The site in question posed a problem of mixed chemistry: a binder had to accommodate acidic side chains, basic ones and exposed hydrocarbon, all on one small helical surface. The target was a LysR family transcriptional regulator from Pseudomonas, possibly just one domain of it, and the binder was a nanobody. No binder here was made or assayed, so structures and binding effects alike are predictions.

The target sequence: MKLDEELFTEIDLNALFILLVVYRERGVTRAAQRLNIKQPAVSNTLAKLRIHFQDPLFIRHARGLTPTPKANEIMQGLTPALMKIQEVLRP

The starting nanobody: QVQLVESGGGSVQAGGSLRLSCAASGQTSSIFNFGWFRQAPGKEREGVAALQIRRGSTYYADSVKGRFTVSLDNAKNTVYLQMNSLKPEDTALYYCAALVLNSRGSGSGGSSLYWGQGTQVTVSA

Computed backbone of the complex, before any changes:
């Protein structure tokens, strides 16, 4: 199987990790706090991913931040992929 | 390294049309996606439309689908947003955004997001 290298030059893999943290926290501010980075960095990452995936990814409601069906679909594939990467990164 | 300048905003009555332009300058050959976003007073900035240059695919938010059309004039490095059947709910500051590939020689890879300064659209009932 051949990797589409252009896809990986377009999206920084760390952006996908930030997406997972936003998904888990259900909030941009909480994700920024958990990652110990500034909120604009998280917001800009989401804006890039929204353009890339052509989807809002999250919708703000009276009850807070809700993932879109596309975001749920992405997380179904992304979570096991990141777990595999974690296995490789362990010393 | 990339500059984006929006134009074409203004005031229009409901049912009317406007065409927004976003002229890109600088290292424009590295742009691979464009997006249009909007922000109404007191609300968060939301995605409206997007265009992938390589595949030519387009995206529209549900609230504008069928009324708005995004297009690209490659020769002018200009992306357009044609807005038809405008509603008062479309009133907002409209921003152009571009995804630009980082330099291959930087060693970091990935892309950077650039924003325009925005152009105001006001739709009266």
């Amino acid at each position: 199987m051949k990797l589409d290298e252009e896809l990986f030059t377009e999206i920084d893999l760390n952006a996908l990790f930030i997406l997972l943290v936003v998904y888990r926290e259900r909030g941009v501010t909480r994700a920024a706090q958990r990652l110990n980075i500034k909120q604009p960095a998280v917001s800009n990452t989401l804006a890039k991913l929204r353009i890339h995936f052509q989807d809002p990814l999250f919708i703000r409601h009276a009850r807070g931040l809700t993932p879109t069906p596309k975001a749920n679909e992405i997380m179904q594939g992304l979570t096991p992929a990141l777990m595999k990467i974690q296995e490789v990164l362990r010393p | 390294q990339v500059q984006l300048v929006e134009s074409g905003g203004g005031s229009v009555q409901a049912g009317g049309s406007l065409r927004l332009s976003c002229a890109a300058s600088g290292q424009t050959s590295s742009i691979f996606n464009f997006g249009w976003f909007r922000q109404a007073p007191g609300k968060e900035r939301e995605g409206v439309a997007a265009l992938q240059i390589r595949r030519g695919s387009t995206y529209y938010a549900d609230s504008v689908k069928g009324r708005f059309t995004v297009s690209l004039d490659n020769a002018k490095n200009t992306v357009y947003l044609q807005m038809n059947s405008l509603k008062p709910e479309d009133t907002a500051l409209y921003y152009c955004a571009a995804l630009v590939l980082n330099s291959r020689g930087s060693g970091s890879g990935g892309s950077s997001l650039y924003w325009g300064q925005g152009t105001q659209v006001t739709v009266s009932a």

Numbering runs sequentially along each chain, with no antibody scheme. At the outset, the nanobody's CDR3 reached from Thr9 and Glu10 of the target to its Asn44, Lys48 and Ile51, while CDR2 met Asp4, Glu6 and the loop from Gln54 to Pro56. Each mutant was built on the best design so far, which I call the template.

We begin with F32L and R55Y. The binder's Phe32, in CDR1, had rested against the target's Glu10, while Arg55 in CDR2 had no regular partner. The mutant was predicted to associate less readily than the template. It could not be placed reliably on the target, so neither mutation could be singled out.

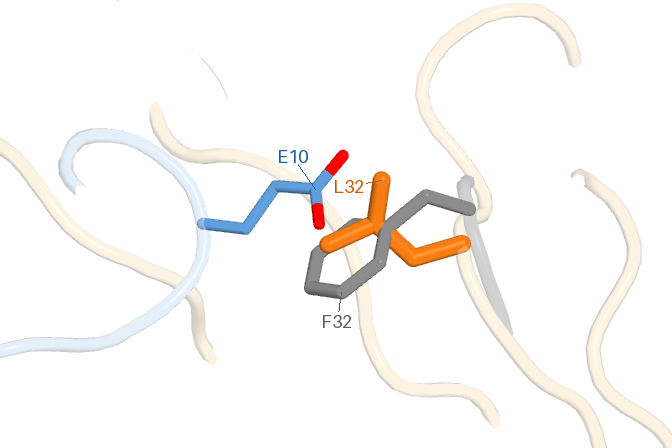
F32L beside Glu10, with the old side chain gray, the new one orange and target residues blue. These views use one predicted model apiece and draw its polar contacts as dashes; some don't hold up in repeat predictions, and the text doesn't count them.

S57N changed a CDR2 serine whose backbone hydrogen-bonded to the target's Gln54. Predicted binding was about the same, and the template stayed. Asparagine kept that bond, as one might expect of a main-chain interaction.

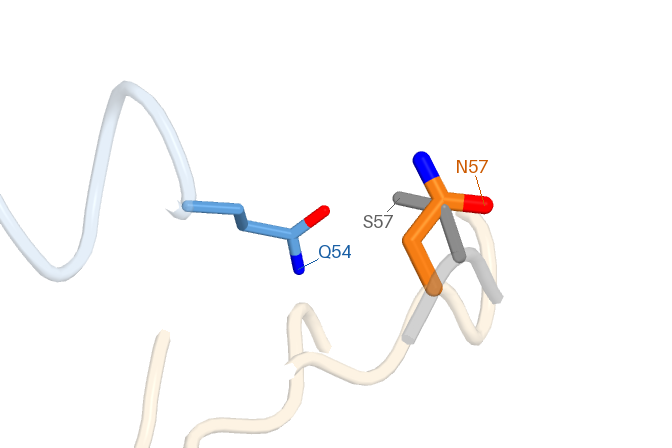
S57N with the target's Gln54.

L99Y and L113N replaced two CDR3 leucines, the first lying against the target's Lys48 and Ile51, the second against Asn44 and Lys48. The modelled complex was less tight than the template's. No dependable pose emerged, though adding polar groups where leucine had covered hydrocarbon may have been costly.

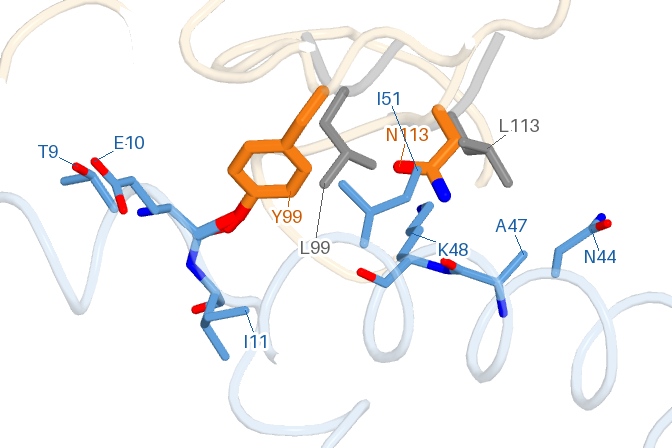
L99Y and L113N near the target's Asn44, Lys48 and Ile51.

F34M, L99Q and S111T came together. The binder's Phe34 had grazed Ile51, Leu99 had covered Lys48 and Ile51, and Ser111 had hydrogen-bonded to the Glu10 backbone and, through its own backbone, to Lys48. Association was predicted to be less favorable. The binding geometry was uncertain, leaving the cause open.

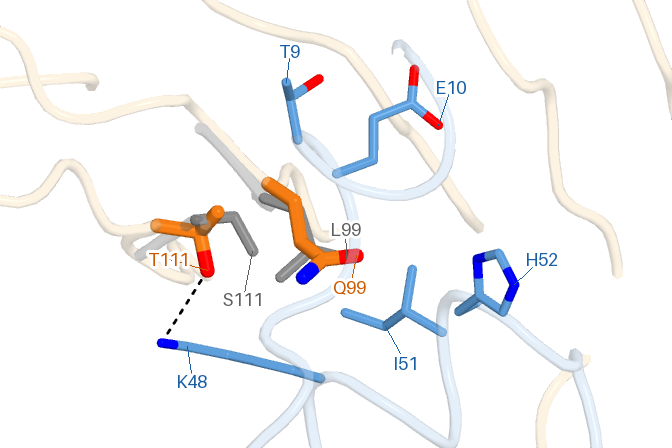
L99Q and S111T near the target's Glu10, Lys48 and Ile51.

F32L, F34L and G110V removed the rings beside the target's Glu10 and Ile51, along with a CDR3 glycine that hydrogen-bonded to Thr9, backbone to backbone. Together they weakened predicted binding. There was no trustworthy pose to inspect, but branched valine might have restricted the loop.

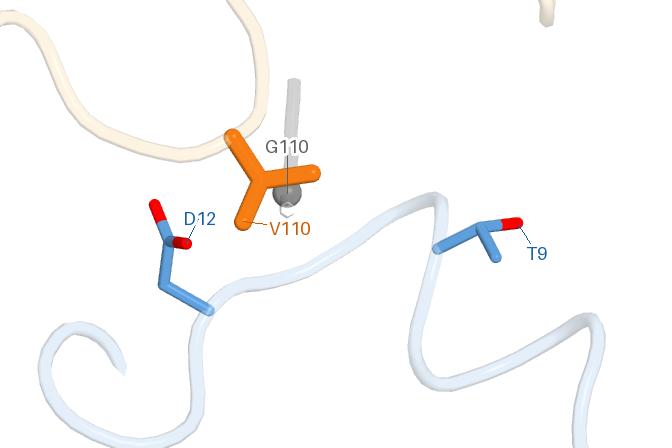
G110V beside the target's Thr9 and Asp12.

R54D and G110N altered the binder's Arg54, which had formed salt bridges with Asp4 and Glu6, and the glycine paired with Thr9. The complex was computed to hold less tightly. Its arrangement was unresolved, although an aspartate facing two target carboxylates would plausibly be repelled.

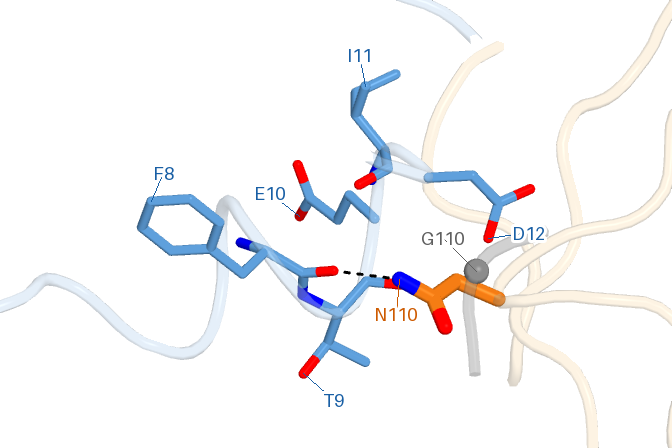
G110N with the target's stretch from Phe8 to Asp12.

F32Y and G35Y put tyrosines in CDR1, where Phe32 had met the target's Glu10 and Gly35 had skimmed Ile51. This mutant was predicted to associate far less readily. It found no convincing placement; perhaps a large ring could not fit where glycine had been.

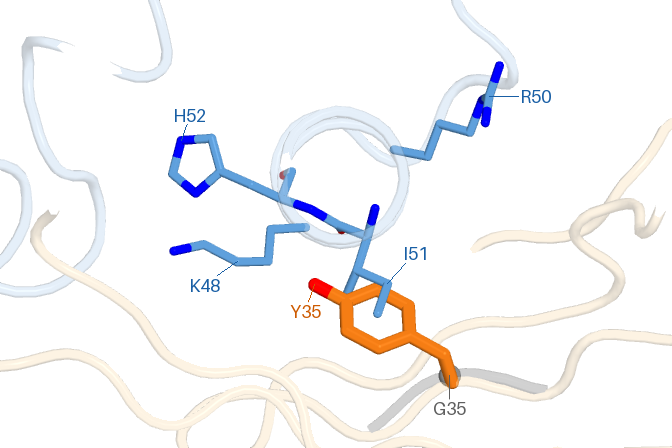
G35Y, laid onto the template's pose, near the target's Lys48, Arg50, Ile51 and His52.

F34W and G109L enlarged the binder's Phe34, at the fringe of Ile51, and Gly109, which had no lasting target contact. Predicted binding became stronger, and this mutant became the template. Trp34 still only grazed Ile51, and Leu109 brushed Thr9. Such light contacts did not explain the gain, which might have come from better support of the binder's loops.

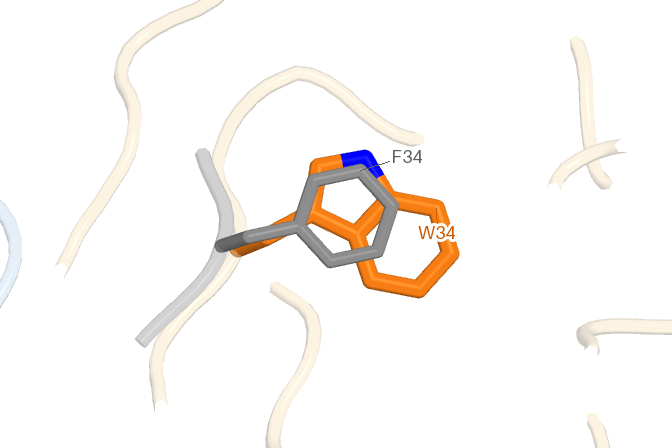
F34W, with no target residue close enough to be drawn.

G35V and Y59R changed the glycine near the target's Ile51 and a CDR2 tyrosine then lying against Gln54. The modelled complex was looser than the template's. Val35 and Leu113 now pressed against Ile51, and Arg59 hydrogen-bonded to Gln54. However, the binder lost its contacts from Phe37 to Ala47, Ser57 to Gln54 and Leu113 to Asn44, suggesting that the local gains had unsettled the wider fit.

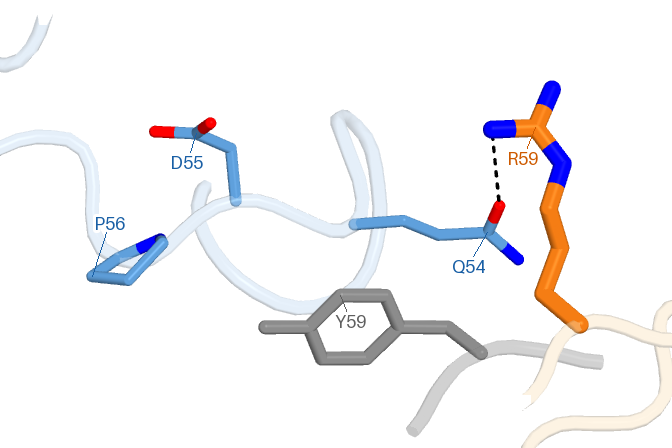
Y59R with the target's Gln54, Asp55 and Pro56.

Q52N, S57T and T58M all fell in CDR2. The binder's Gln52 had hydrogen-bonded to the His52 backbone, Ser57 had bonded to Gln54, and Thr58 had brushed Gln54. The mutant was predicted to associate more readily, and all three mutations were carried forward. Thr57 bonded to Gln54 through both backbone and side chain, while Asn52 and Met58 only skirted it. Arg54 gave up Asp4 and leaned on Glu10, with which Arg55 gained a salt bridge. The loop seemed to have settled more favorably, though no single mutation could take credit.

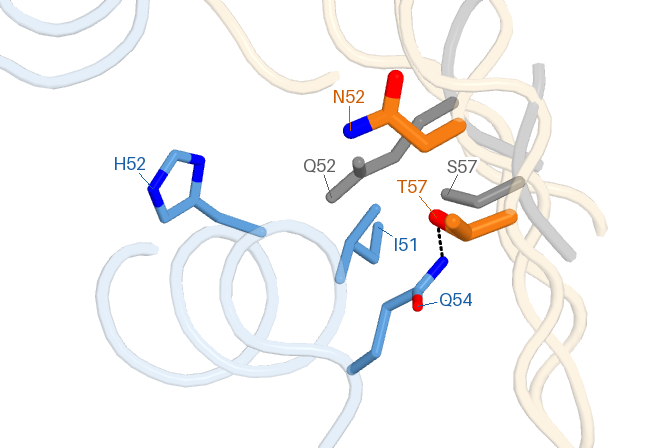
Q52N and S57T near the target's Ile51, His52 and Gln54.

F32H, G110S and S111H changed the ring on the target's Glu10, the glycine bonded to Thr9 and the serine bridging Glu10 and Lys48. They made predicted binding much weaker. His111 bonded to the backbone of Thr9, Ile11 and Asp12, but Ser110 lost its hold and His32 made only glancing contact. Leu99 also left Ile51, and both Arg54 and Leu101 stopped lying against Glu10. The new hydrogen bonds apparently did not repay the lost packing.

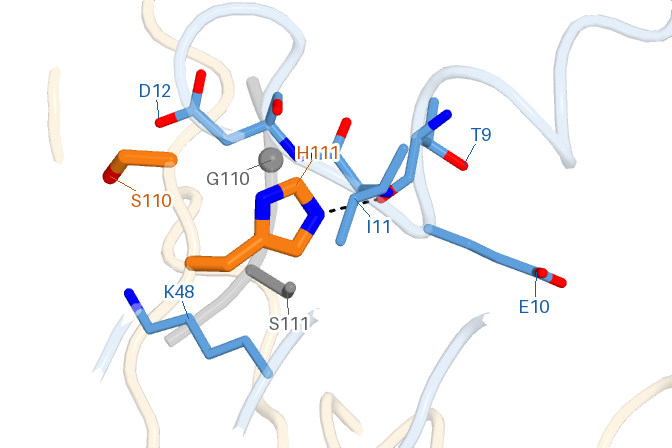
G110S and S111H with the target's Thr9 to Asp12 and Lys48.

Y59F and L99F replaced the binder's tyrosine across Gln54, Asp55 and Pro56 and its leucine on Lys48 and Ile51. The computed complex was far less tight. Phe99 kept the leucine's partners, but Phe59 shifted to Ile51 and Gln54, and Thr57 lost its bonds to Gln54. Despite new contacts elsewhere, CDR2 seemed to have slipped from its seat.

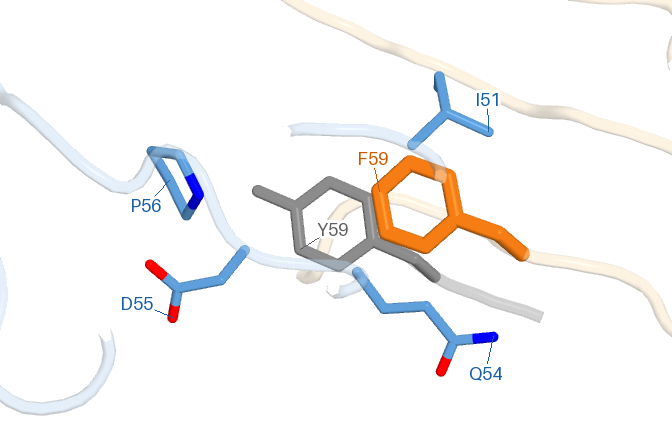
Y59F with the target's Ile51, Gln54, Asp55 and Pro56.

L101D and G110Y changed a CDR3 leucine resting on the target's Glu10 and the glycine paired with Thr9. Predicted association fell sharply. Asp101 hydrogen-bonded to Thr9, while Tyr110 lay against Asp12 without the backbone bond. Losing that bond and bringing a carboxylate to an acidic stretch could both have hurt.

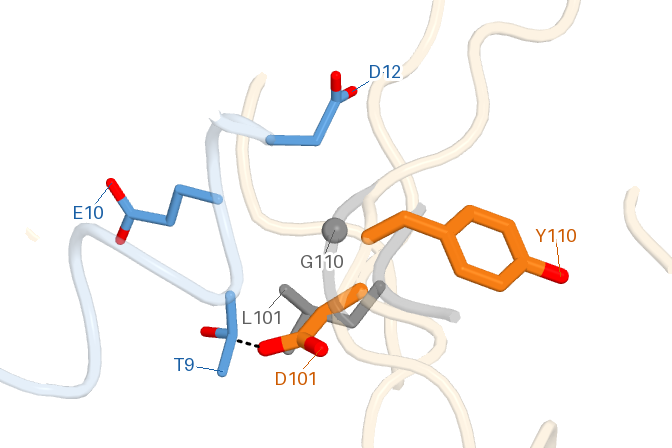
L101D and G110Y with the target's Thr9, Glu10 and Asp12.

N33A trimmed a CDR1 asparagine that had sat against the target's Ile51. It strengthened predicted binding and joined the template. Ala33 made only light contact, but the binder's Ala50 now reached Ile51. Removing a polar amide probably let this hydrophobic side chain nestle among nonpolar neighbors.

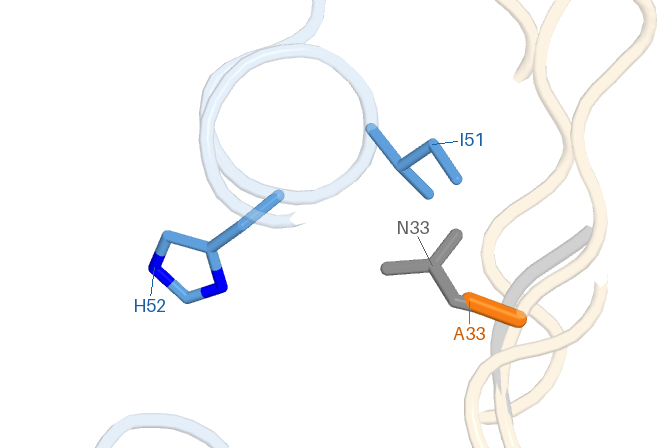
N33A near the target's Ile51 and His52.

L113T shortened the CDR3 leucine lying against the target's Asn44. The complex was predicted to be much less tight than the template's. Thr113 hydrogen-bonded to the Asn44 backbone, but the packing was gone. A new hydrogen bond must first displace water, and this one seemed a poor trade for leucine's nonpolar bulk.

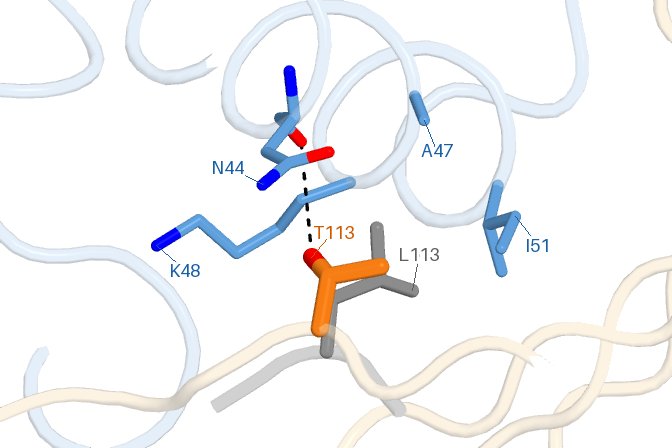
L113T near the target's Asn44, Ala47, Lys48 and Ile51.

G110R changed only the glycine bonded to the target's Thr9. This mutant was predicted to associate less readily. Arg110 lay against Asp12 without forming a salt bridge, the backbone bond disappeared, and Leu101 left Glu10. New hydrogen bonds from Arg54 and Ser111 did not appear to compensate. The close approach to Thr9 probably depended on glycine's small size or flexibility.

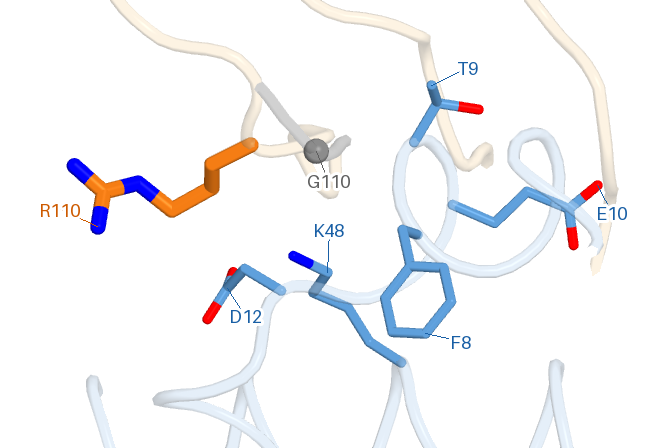
G110R near the target's Thr9, Glu10 and Asp12.

R54H and R55H replaced the two CDR2 arginines that formed salt bridges with the target's Glu10, Arg54 also lying along Glu6. They weakened predicted binding. His54 hydrogen-bonded to both glutamates, His55 merely brushed Leu7 and Glu10, and Leu101 lost contact with Thr9. Shorter and mostly neutral, histidine was presumably a poorer match for these acids.

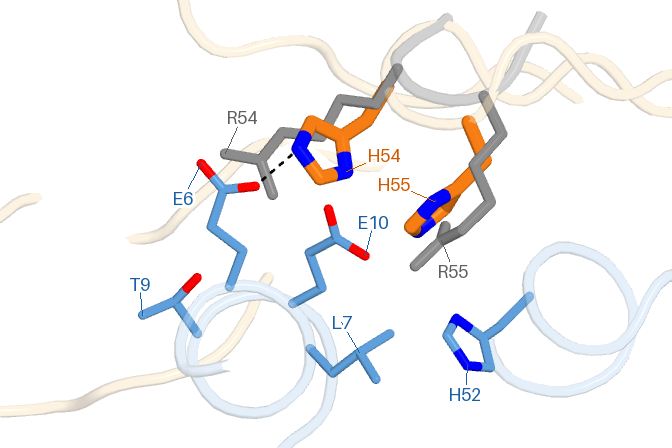
R54H and R55H near the target's Glu6, Leu7 and Glu10.

Y59E and G110M changed the tyrosine spanning the target's Gln54 to Pro56 and the glycine paired with Thr9. The modelled complex was far looser. Glu59 kept only Gln54, Met110 moved onto Asp12 without the backbone bond, and Ala50 traded Ile51 for a hydrogen bond to Gln54. Both ends of the interface appeared to suffer, and Glu59 may also have been repelled by Asp55.

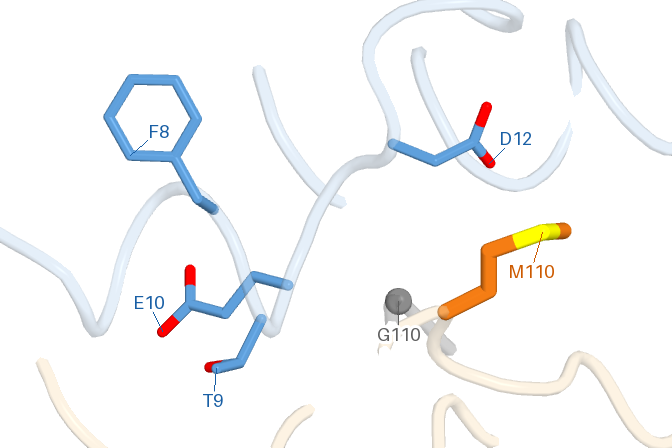
G110M near the target's Thr9, Glu10 and Asp12.

The best design overall thus carried N33A, F34W, Q52N, S57T, T58M and G109L. It was predicted to bind far better than the starting nanobody, with moderate confidence in the modelled interface.

Its sequence: QVQLVESGGGSVQAGGSLRLSCAASGQTSSIFAWGWFRQAPGKEREGVAALNIRRGTMYYADSVKGRFTVSLDNAKNTVYLQMNSLKPEDTALYYCAALVLNSRGSGSLGSSLYWGQGTQVTVSA

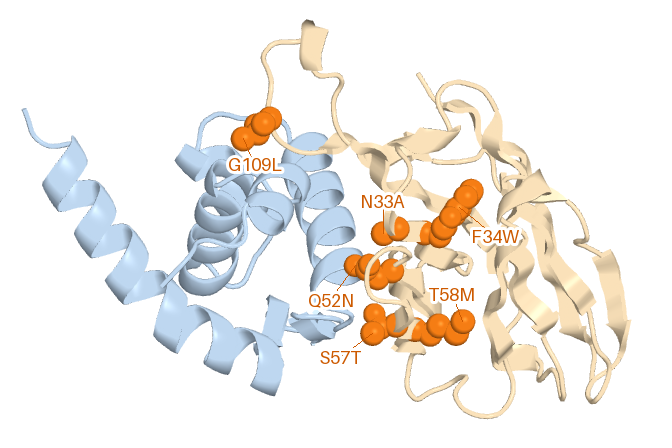
The whole final complex, with the target pale blue, the binder pale orange and side chains that differ from the start as orange spheres.

So what did this target want? Around its Glu6 and Glu10, the predictions favored arginines at binder positions 54 and 55, with Phe32 and Leu101 covering Glu10 and Ser111 bonding to its backbone. Beside Thr9 they favored Gly110. Around Ile51 they favored nonpolar surface from Phe37, Ala50 and Leu99, with a small alanine at 33. Leu113 suited Asn44, while Thr57 and Tyr59 held the Gln54 loop. The framework's Trp115 against Asn44 and Ala47, and its Glu44 paired with Arg60, also contributed contacts but were never varied.

The predictions argued against any side chain at 110 and against a small polar residue at 113. Less directly, since these mutations came with others, they discouraged bulk at 35, acids near the target's acids, and replacing Phe32, Tyr59 or Leu99. Above all, they favored preserving packing and backbone pairing over exchanging them for new side-chain hydrogen bonds.